Side-chain edits to a minibinder against a clostridial DUF6673 protein

The target was a DUF6673 domain-containing protein from Clostridia, possibly just one domain of it: MLIMGHEVQDLDFLDADVLEKVEAAGEKVVNECKKAGKAKKESEGVRIQCKAIAEFIDELFGKGTAEKLIKNGSNLFTCINVYGEVVSEIEKNKAEQNKKFDSIFDKYSIARIKRE

The starting binder had 93 residues: SEEEEKAIEEIVEEAVAKFEEARKEYKPAEAMYIALRLVYRKAKENGLDEEAIRRAFKKVIRRIAELLGEDPDEFERRNRAFVRPVEAIYIDN

The two are predicted to dock like this:
């Protein structure tokens, strides 16, 4: 799939192991953001959030992917924007794969007379 | 309560306006983060609890969907993974 002009590995969102990996990675971001909210220094909170986003990306798409997507890895807004782009593309691809699966089911329906 | 809902609606209106202003300089995700941060700060100033802040977040996201010409239910679902970490920073700690 293409994210911010970079080719990253495709994920099979019909695979339970892949879904579990995406879910676990997402929960880890949430848990790290809890720690960021408790940080005494703003700089520490920013670093925790940026690191969590980078680890999320690398966990799902492979080591080094976050470095390609995030051009200023210590900047909160840069990291937040990249995180938003990544999550949006994951949701888009998940929806597309589910839709393709549903169309295969319609193809084999005995009661279905339109074969589009 | 009535007072609580009035405060929420005022905060939501301010946050949506902040989103629109921020969009002049920032990308959608950045502007949305700024708007949600404003909701948190204003809600705390008004003594609103976590449930009220979550309701305000939901209202802001749905209002942003309308501004972008998107279906609010679909937009909210699509952005849930973005919103949850923001909630964890501000609401859950």
């Amino acid at each position: 799939m293409l994210i911010m002009g970079h080719e990253v590995q495709d994920l099979d969102f019909l695979d339970a192991d892949v879904l579990e990996k995406v879910e676990a990675a997402g929960e880890k971001v949430v848990n790290e953001c809890k720690k960021a909210g408790k940080a005494k220094k703003e700089s520490e909170g920013v670093r925790i959030q940026c690191k969590a986003i980078a680890e999320f990306i690398d966990e799902l798409f492979g080591k080094g992917t976050a470095e390609k997507l995030i051009k200023n890895g210590s900047n909160l807004f840069t990291c937040i924007n990249v995180y938003g782009e990544v999550v949006s593309e994951i949701e888009k691809n998940k929806a597309e794969q589910n839709k393709k699966f549903d169309s295969i089911f319609d193809k084999y329906s005995i009661a279905r007379i339109k074969r589009e | 309560s009535e007072e609580e809902e009035k405060a929420i609606e005022e905060i939501v209106e301010e946050a949506v306006a902040k989103f629109e202003e921020a969009r002049k300089e920032y990308k959608p995700a950045e502007a949305m983060y700024i708007a949600l941060r404003l909701v948190y700060r204003k809600a705390k100033e008004n003594g609103l609890d976590e449930e009220a802040i979550r309701r305000a977040f939901k209202k802001v996201i749905r209002r942003i969907a309308e501004l972008l010409g998107e279906d609010p239910d679909e937009f909210e679902r699509r952005n849930r993974a973005f919103v949850r970490p923001v909630e964890a920073i501000y609401i859950d700690n």

The site lay across target helices, where V29, V30, C33, L76, F77, I80, Y83 and V87 formed a mostly hydrophobic surface, with polar and charged residues such as E27, K34, Q49, N81 and E91 nearby. The binder covered it with helix 2, helix 4 and their adjoining loops. All structures and binding effects here were computed, not measured. Edits always refer to the binder, and each trial started from the baseline, the best design up to then.

1. F82Y+R84K+I89Q changed helix 4, where F82 lay against target I80, Y83 and G84, R84 made a salt bridge with target E27 and touched V30, and I89 met target C33 and Q49. Predicted affinity came out far behind the baseline. No reliable pose emerged. Adding polar groups at two hydrophobic contacts may have been costly, but the edits could not be separated.

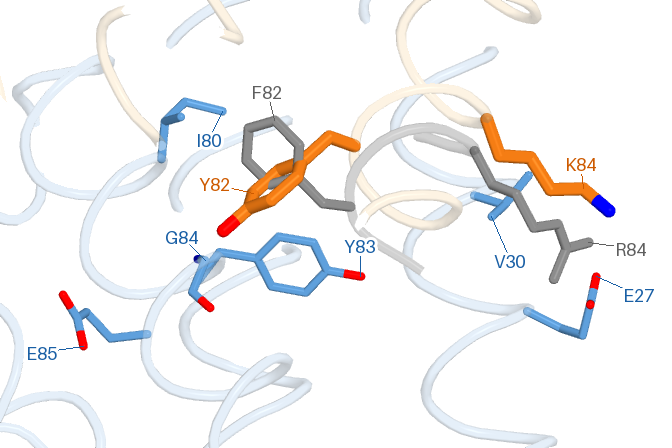
F82Y+R84K overlaid on the baseline pose, with old side chains gray, new ones orange, and target residues including E27, V30, I80 and Y83 blue. Here and below, any dashes link polar atoms that lie close in one sampled model; the text counts only contacts that most of the models share.

2. E30D+R77L+R84P shortened E30, which touched target N81 from helix 2, replaced R77, which had no lasting target contact, and removed the arginine paired with target E27. With these edits, binding would probably be severely compromised. The binder could not be placed with confidence. Proline may have distorted helix 4, besides being unable to form the salt bridge.

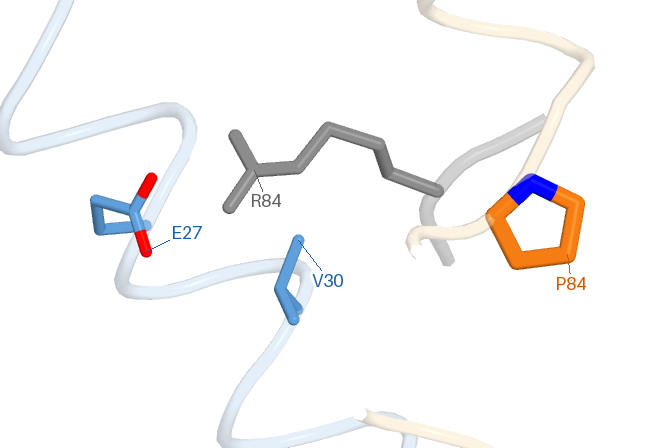
R84P overlaid on the baseline pose, beside target E27 and V30.

3. Y33H replaced the helix 2 tyrosine that rested on target L76, F77 and I80. Taken on its own, it appeared to strongly disfavor binding in the model, and the pose became uncertain. The smaller, more polar histidine probably covered this hydrophobic patch poorly.

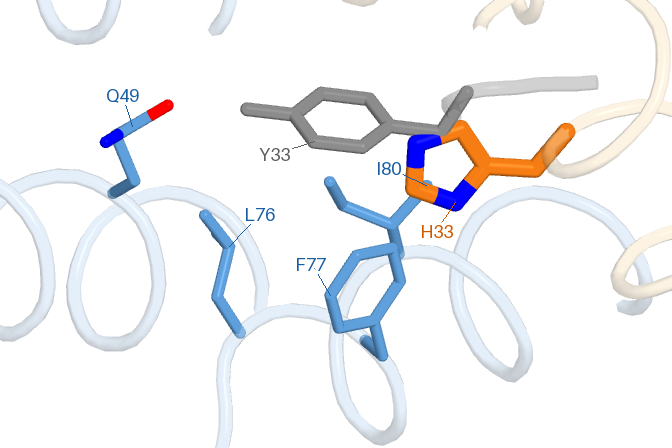
Y33H with target Q49, L76, F77 and I80.

4. A56V enlarged a helix 3 residue that had no regular contact with the target. In this variant, predicted recognition of the target was much poorer, with no dependable pose. Interface contacts did not explain it, though a β-branched side chain may have disturbed the binder's own fold.

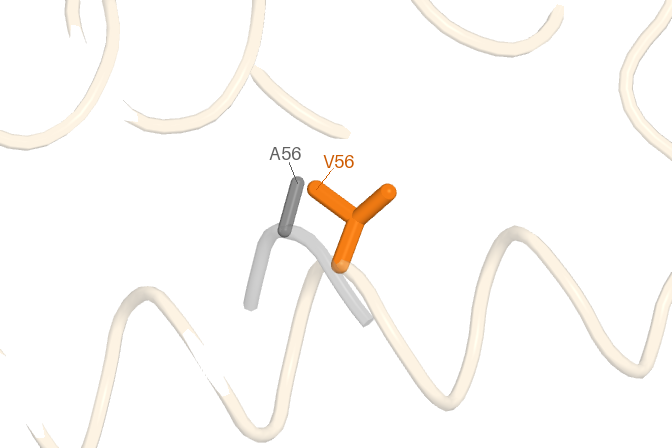
A56V, with no target residue near enough to draw.

5. D92E lengthened an acidic residue in the C-terminal loop that leaned on target K34. Given this edit, the binder was predicted to bind worse. E92 only grazed K34. Since the charge was unchanged, the shorter aspartate probably fitted the space better.

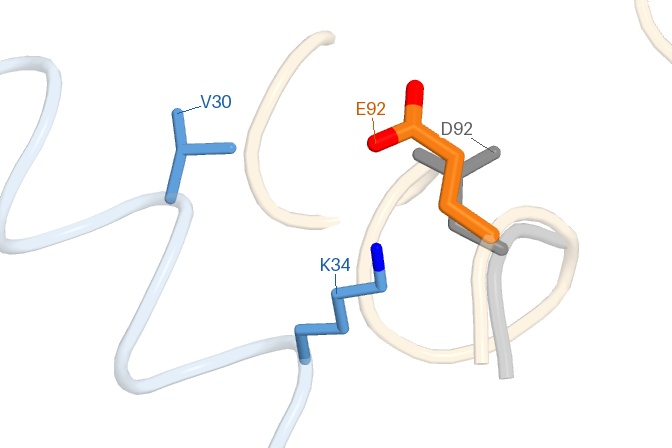
D92E near target V30 and K34.

6. A29T+I34V+A88N altered A29, which skimmed target I80, N81 and G84, I34, which touched target F77, and A88, which sat against target V30, C33 and K34. Computed affinity fell far short of the baseline, and no trustworthy complex resulted. Asparagine may have been too large and polar for position 88, although the two helix 2 edits could also have contributed.

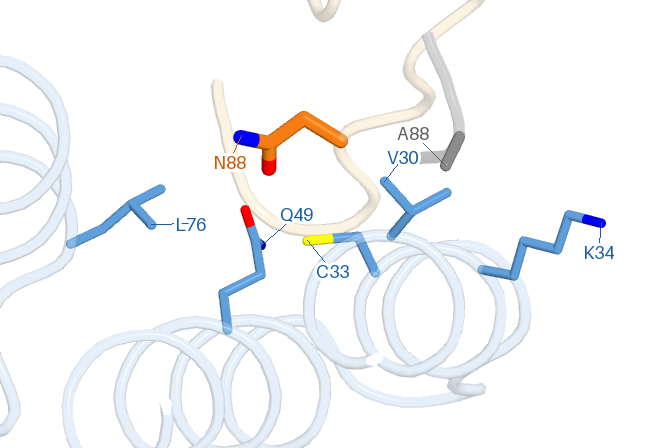
A88N superposed on the baseline pose, near target V30, C33 and K34.

7. K27A+F82L+D92E trimmed the loop lysine touching target N81, removed the ring lying on target I80, Y83 and G84, and lengthened the aspartate beside target K34. Binding would probably be badly weakened by this set, according to the prediction. The new contacts could not be established. D92E had hurt less alone, suggesting an added cost from the others, perhaps because leucine could not cover target G84 as a flat ring did.

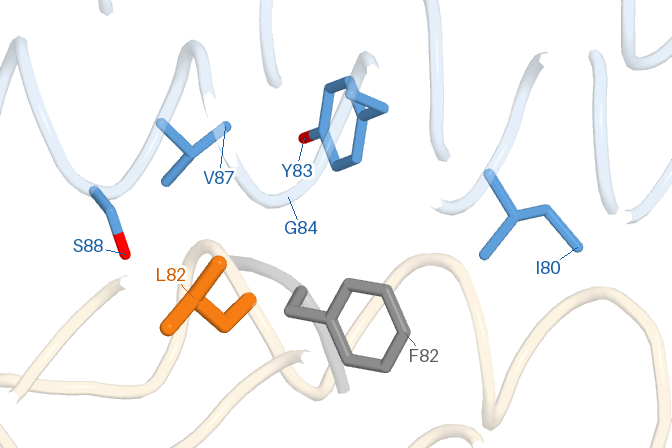
F82L with target I80, Y83, G84 and V87.

8. E30L+A88E+I89L changed E30, next to target N81, and the helix 4 pair A88 and I89, which both touched target C33. Taken together, the edits appeared to heavily disfavor modelled binding, leaving the pose unresolved. As in trial 6, a larger polar residue at 88 may have crowded the target, but neither trial isolated it.

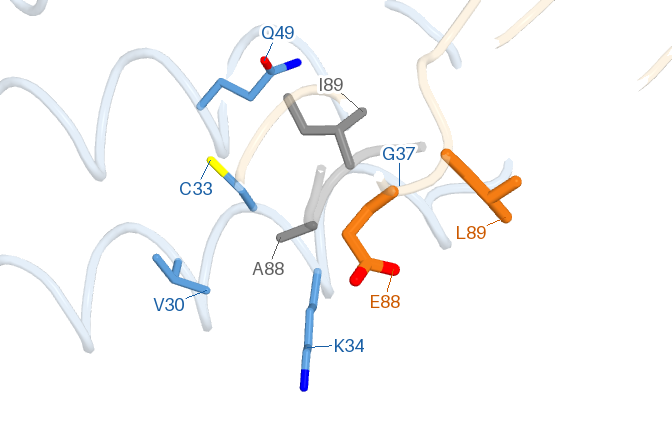
A88E+I89L overlaid on the baseline pose, near target V30, C33, K34 and Q49.

9. E30N+A81Y+N93M again changed the neighbor of target N81, along with A81, which touched target V87 and made a backbone hydrogen bond to Y83, and terminal N93, which lay against target G37 and K38. Predicted recognition was far poorer. Without a credible pose, the contacts offered no explanation, and no single edit could be blamed.

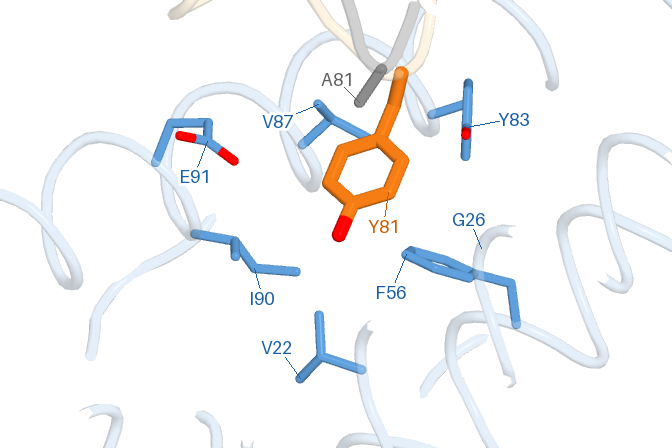
A81Y superposed on the baseline pose, near target Y83, V87 and E91.

10. R37V replaced a helix 2 arginine that only brushed target E42. With valine there, the binder was expected to bind far worse, and its placement became uncertain. So light a contact hardly explained the loss. Longer-range charge attraction or valine's low helix propensity may have mattered.

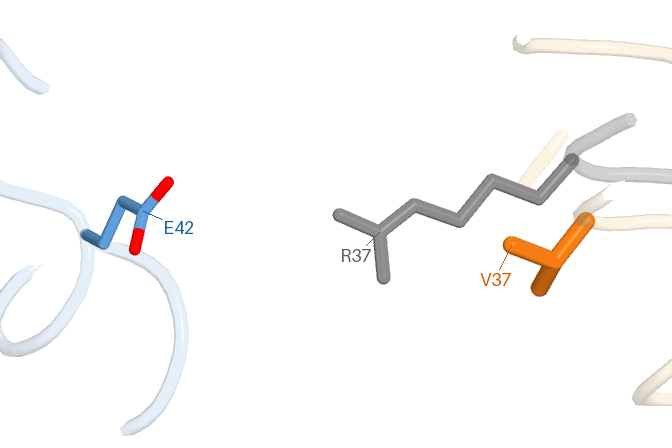
R37V beside target E42.

11. I89V removed one carbon from the helix 4 side chain touching target C33 and Q49. Set against the baseline, still the starting design, its predicted affinity came out ahead. V89 kept both contacts. Elsewhere, binder K27 gained a salt bridge with target E85, and N93 took over from D92 against target K34. The smaller residue may have let the binder settle a little differently. I89V was carried forward into the new baseline.

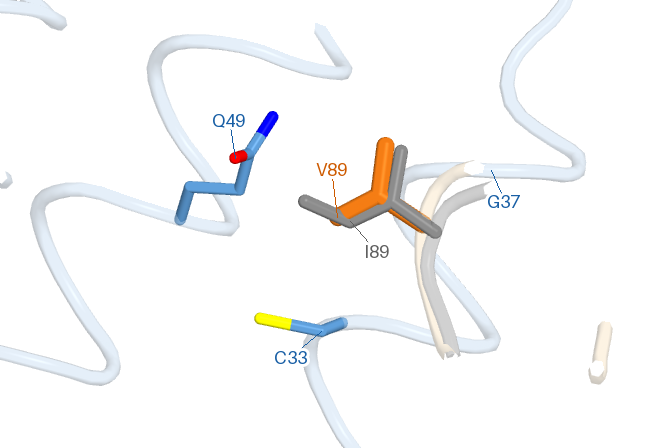
I89V with target C33, G37 and Q49.

12. A81V+F82D+V89D changed A81, beside target Y83 and V87, F82, now on target I80, Y83, G84 and V87, and V89, on target C33 and Q49. If these edits were made, binding was expected to be greatly compromised. No convincing pose remained. Pressing two carboxylates onto largely nonpolar surface probably carried a heavy desolvation cost.

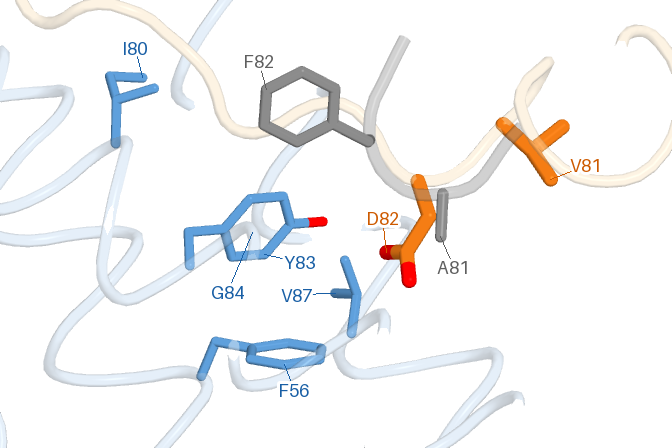
A81V+F82D overlaid on the baseline pose, near target I80, Y83, G84 and V87.

13. Y26L+R78Q+V89F replaced the loop tyrosine on target F77, the helix 4 arginine against target E91, and the valine on target C33 and Q49. As a set, the edits appeared roughly binding-neutral in the model, and the baseline stayed. F89 kept valine's contacts and reached target A36 and G37, but L26 left F77 and Q78 scarcely met E91. Binder K27 traded its salt bridge with target E85 for contact with N81. Gains and losses may have cancelled, and position 89 evidently had room for a ring.

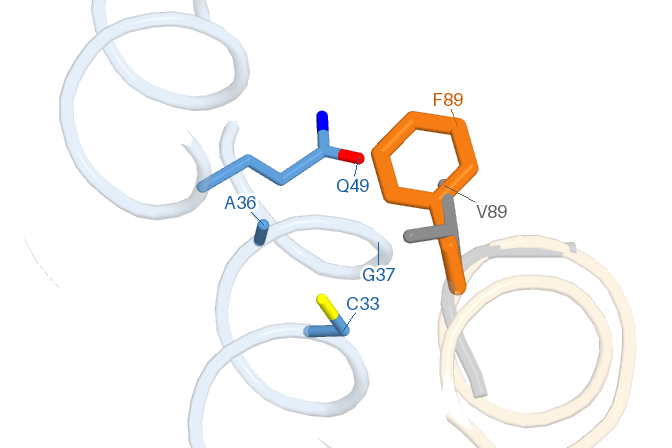
V89F with target C33, A36, G37 and Q49.

14. R84T removed the arginine that paired with target E27 and rested on V30. Computed recognition of the target was much poorer, with no reliable pose. Threonine lacks arginine's charge and reach and suits helices less well, any of which could have mattered.

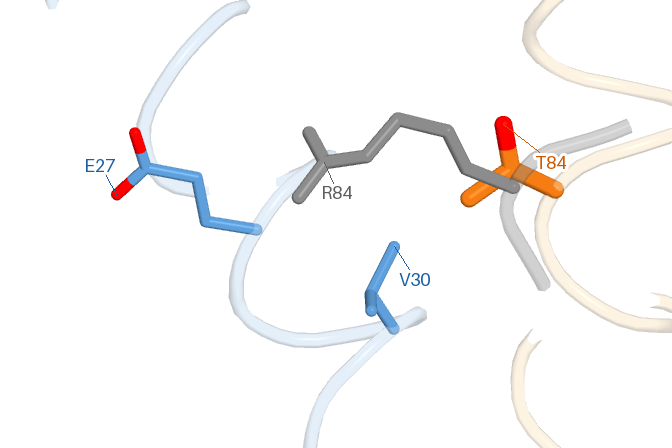
R84T beside target E27 and V30.

15. R78K+R84L+A88G changed three helix 4 residues: R78 by target E91, R84 by target E27 and V30, and A88 on target V30, C33 and K34. Given these edits, the binder was predicted to bind far worse, and its position was unclear. Losing R84 may have been enough, though glycine also removed a packing methyl group and could have loosened the helix.

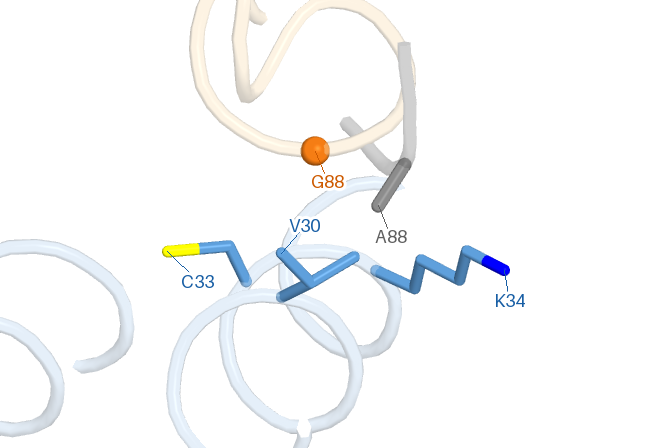
A88G with target V30, C33 and K34.

16. Y26E+A29R+V89I put charges at Y26, which touched target F77, and A29, which grazed target G84, and restored isoleucine beside target C33 and Q49. Predicted affinity came out far below the baseline, without a dependable pose. Reversing trial 11 probably cost something, and the charged residues may have fitted poorly against F77 and G84.

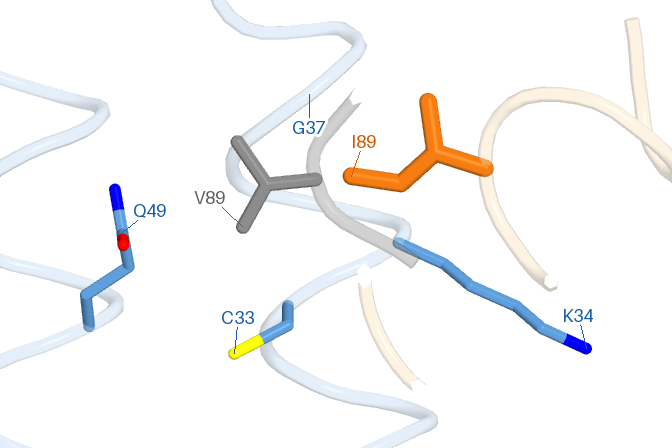
V89I superposed on the baseline pose, near target C33, K34, G37 and Q49.

17. R84N put a short, neutral amide in place of the arginine contacting target E27 and V30. With this edit, modelled binding was severely compromised, and the complex was again uncertain. Like R84T, it suggested a need for a long, positive, helix-friendly side chain here.

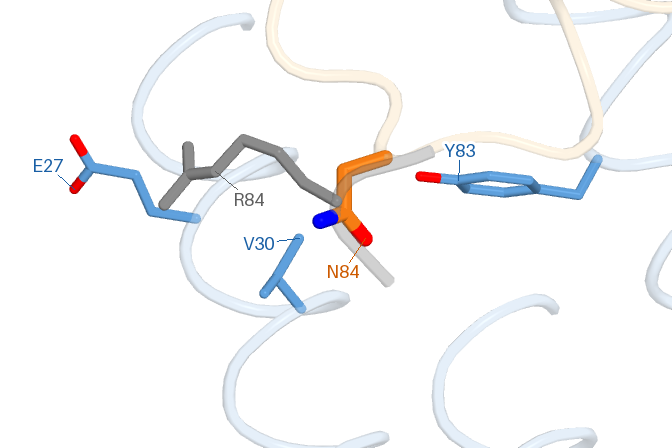
R84N with target E27, V30 and Y83.

18. E20K+A81R+P85L changed E20 in helix 1, which had no stable target contact, A81, beside target Y83 and V87, and P85, which sat on target V29, V30, C33 and Y83. Taken together, the edits appeared to favor binding in the prediction, and all were kept. R81 retained alanine's backbone hydrogen bond and V87 contact while adding a salt bridge to target E91. L85 met target C33, I53 and Y83, and K20 stayed off the interface. Binder R78 moved from target E91 to a hydrogen bond with S88, K27 shifted from target E85 to N81, Y33 picked up target L76, and F82 lost target Y83. The new charge pair, leucine's reach to I53 and removal of a helical proline were all plausible contributors, but none was tested alone.

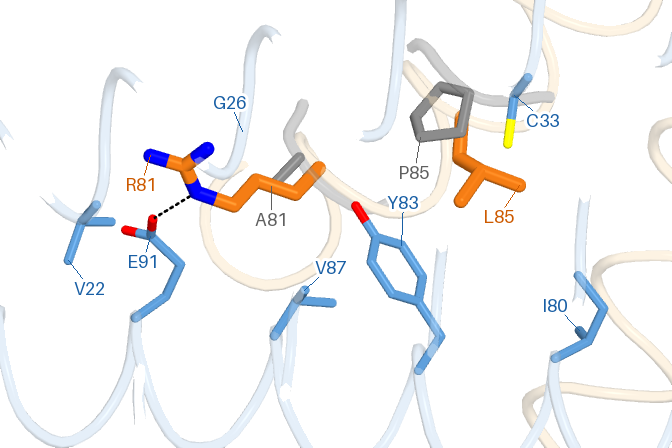
A81R+P85L with target residues including C33, Y83, V87 and E91.

The best design overall was E20K+A81R+P85L+I89V, which had a confidently modelled interface and was predicted to bind far better than the start: SEEEEKAIEEIVEEAVAKFKEARKEYKPAEAMYIALRLVYRKAKENGLDEEAIRRAFKKVIRRIAELLGEDPDEFERRNRRFVRLVEAVYIDN

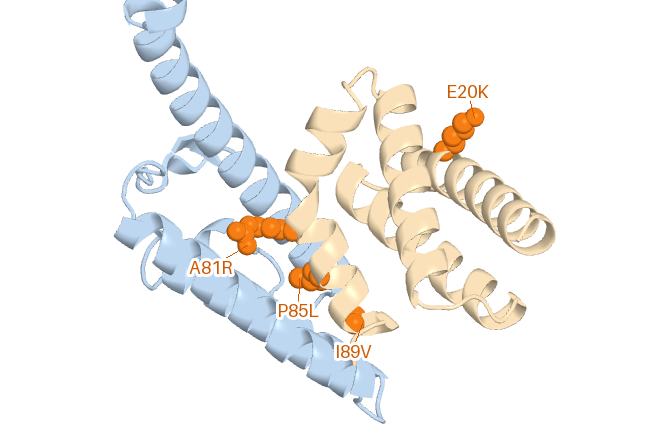
The final complex, with the target pale blue, the binder pale orange and side chains that differ from the start as orange spheres.

Against this target, the predictions favored a hydrophobic face on binder helix 4: phenylalanine at 82 over target I80 and G84, leucine at 85 toward target I53, alanine at 88 against target V30 and C33, and valine rather than isoleucine at 89, where phenylalanine was tolerated in one combination. On helix 2 they favored tyrosine over histidine at 33, covering target L76, F77 and I80 and, in the final model, hydrogen bonding to Q49. Binder Y26, E30 and I34 completed the contacts around target F77.

Around that core, they favored arginine at 81 facing target E91, with the caveat that it arrived together with L85 and K20. They also favored keeping R84, since every variant without it fared far worse. The E27 salt bridge may not have been the whole reason, because the final model showed R84 on target V30 and near the like charge of K34, without that pairing.

The single edits argued against shortening R84, placing valine at 37 or 56, and lengthening D92. The combined edits argued, less directly, against polar or acidic side chains at 82, 88 and 89.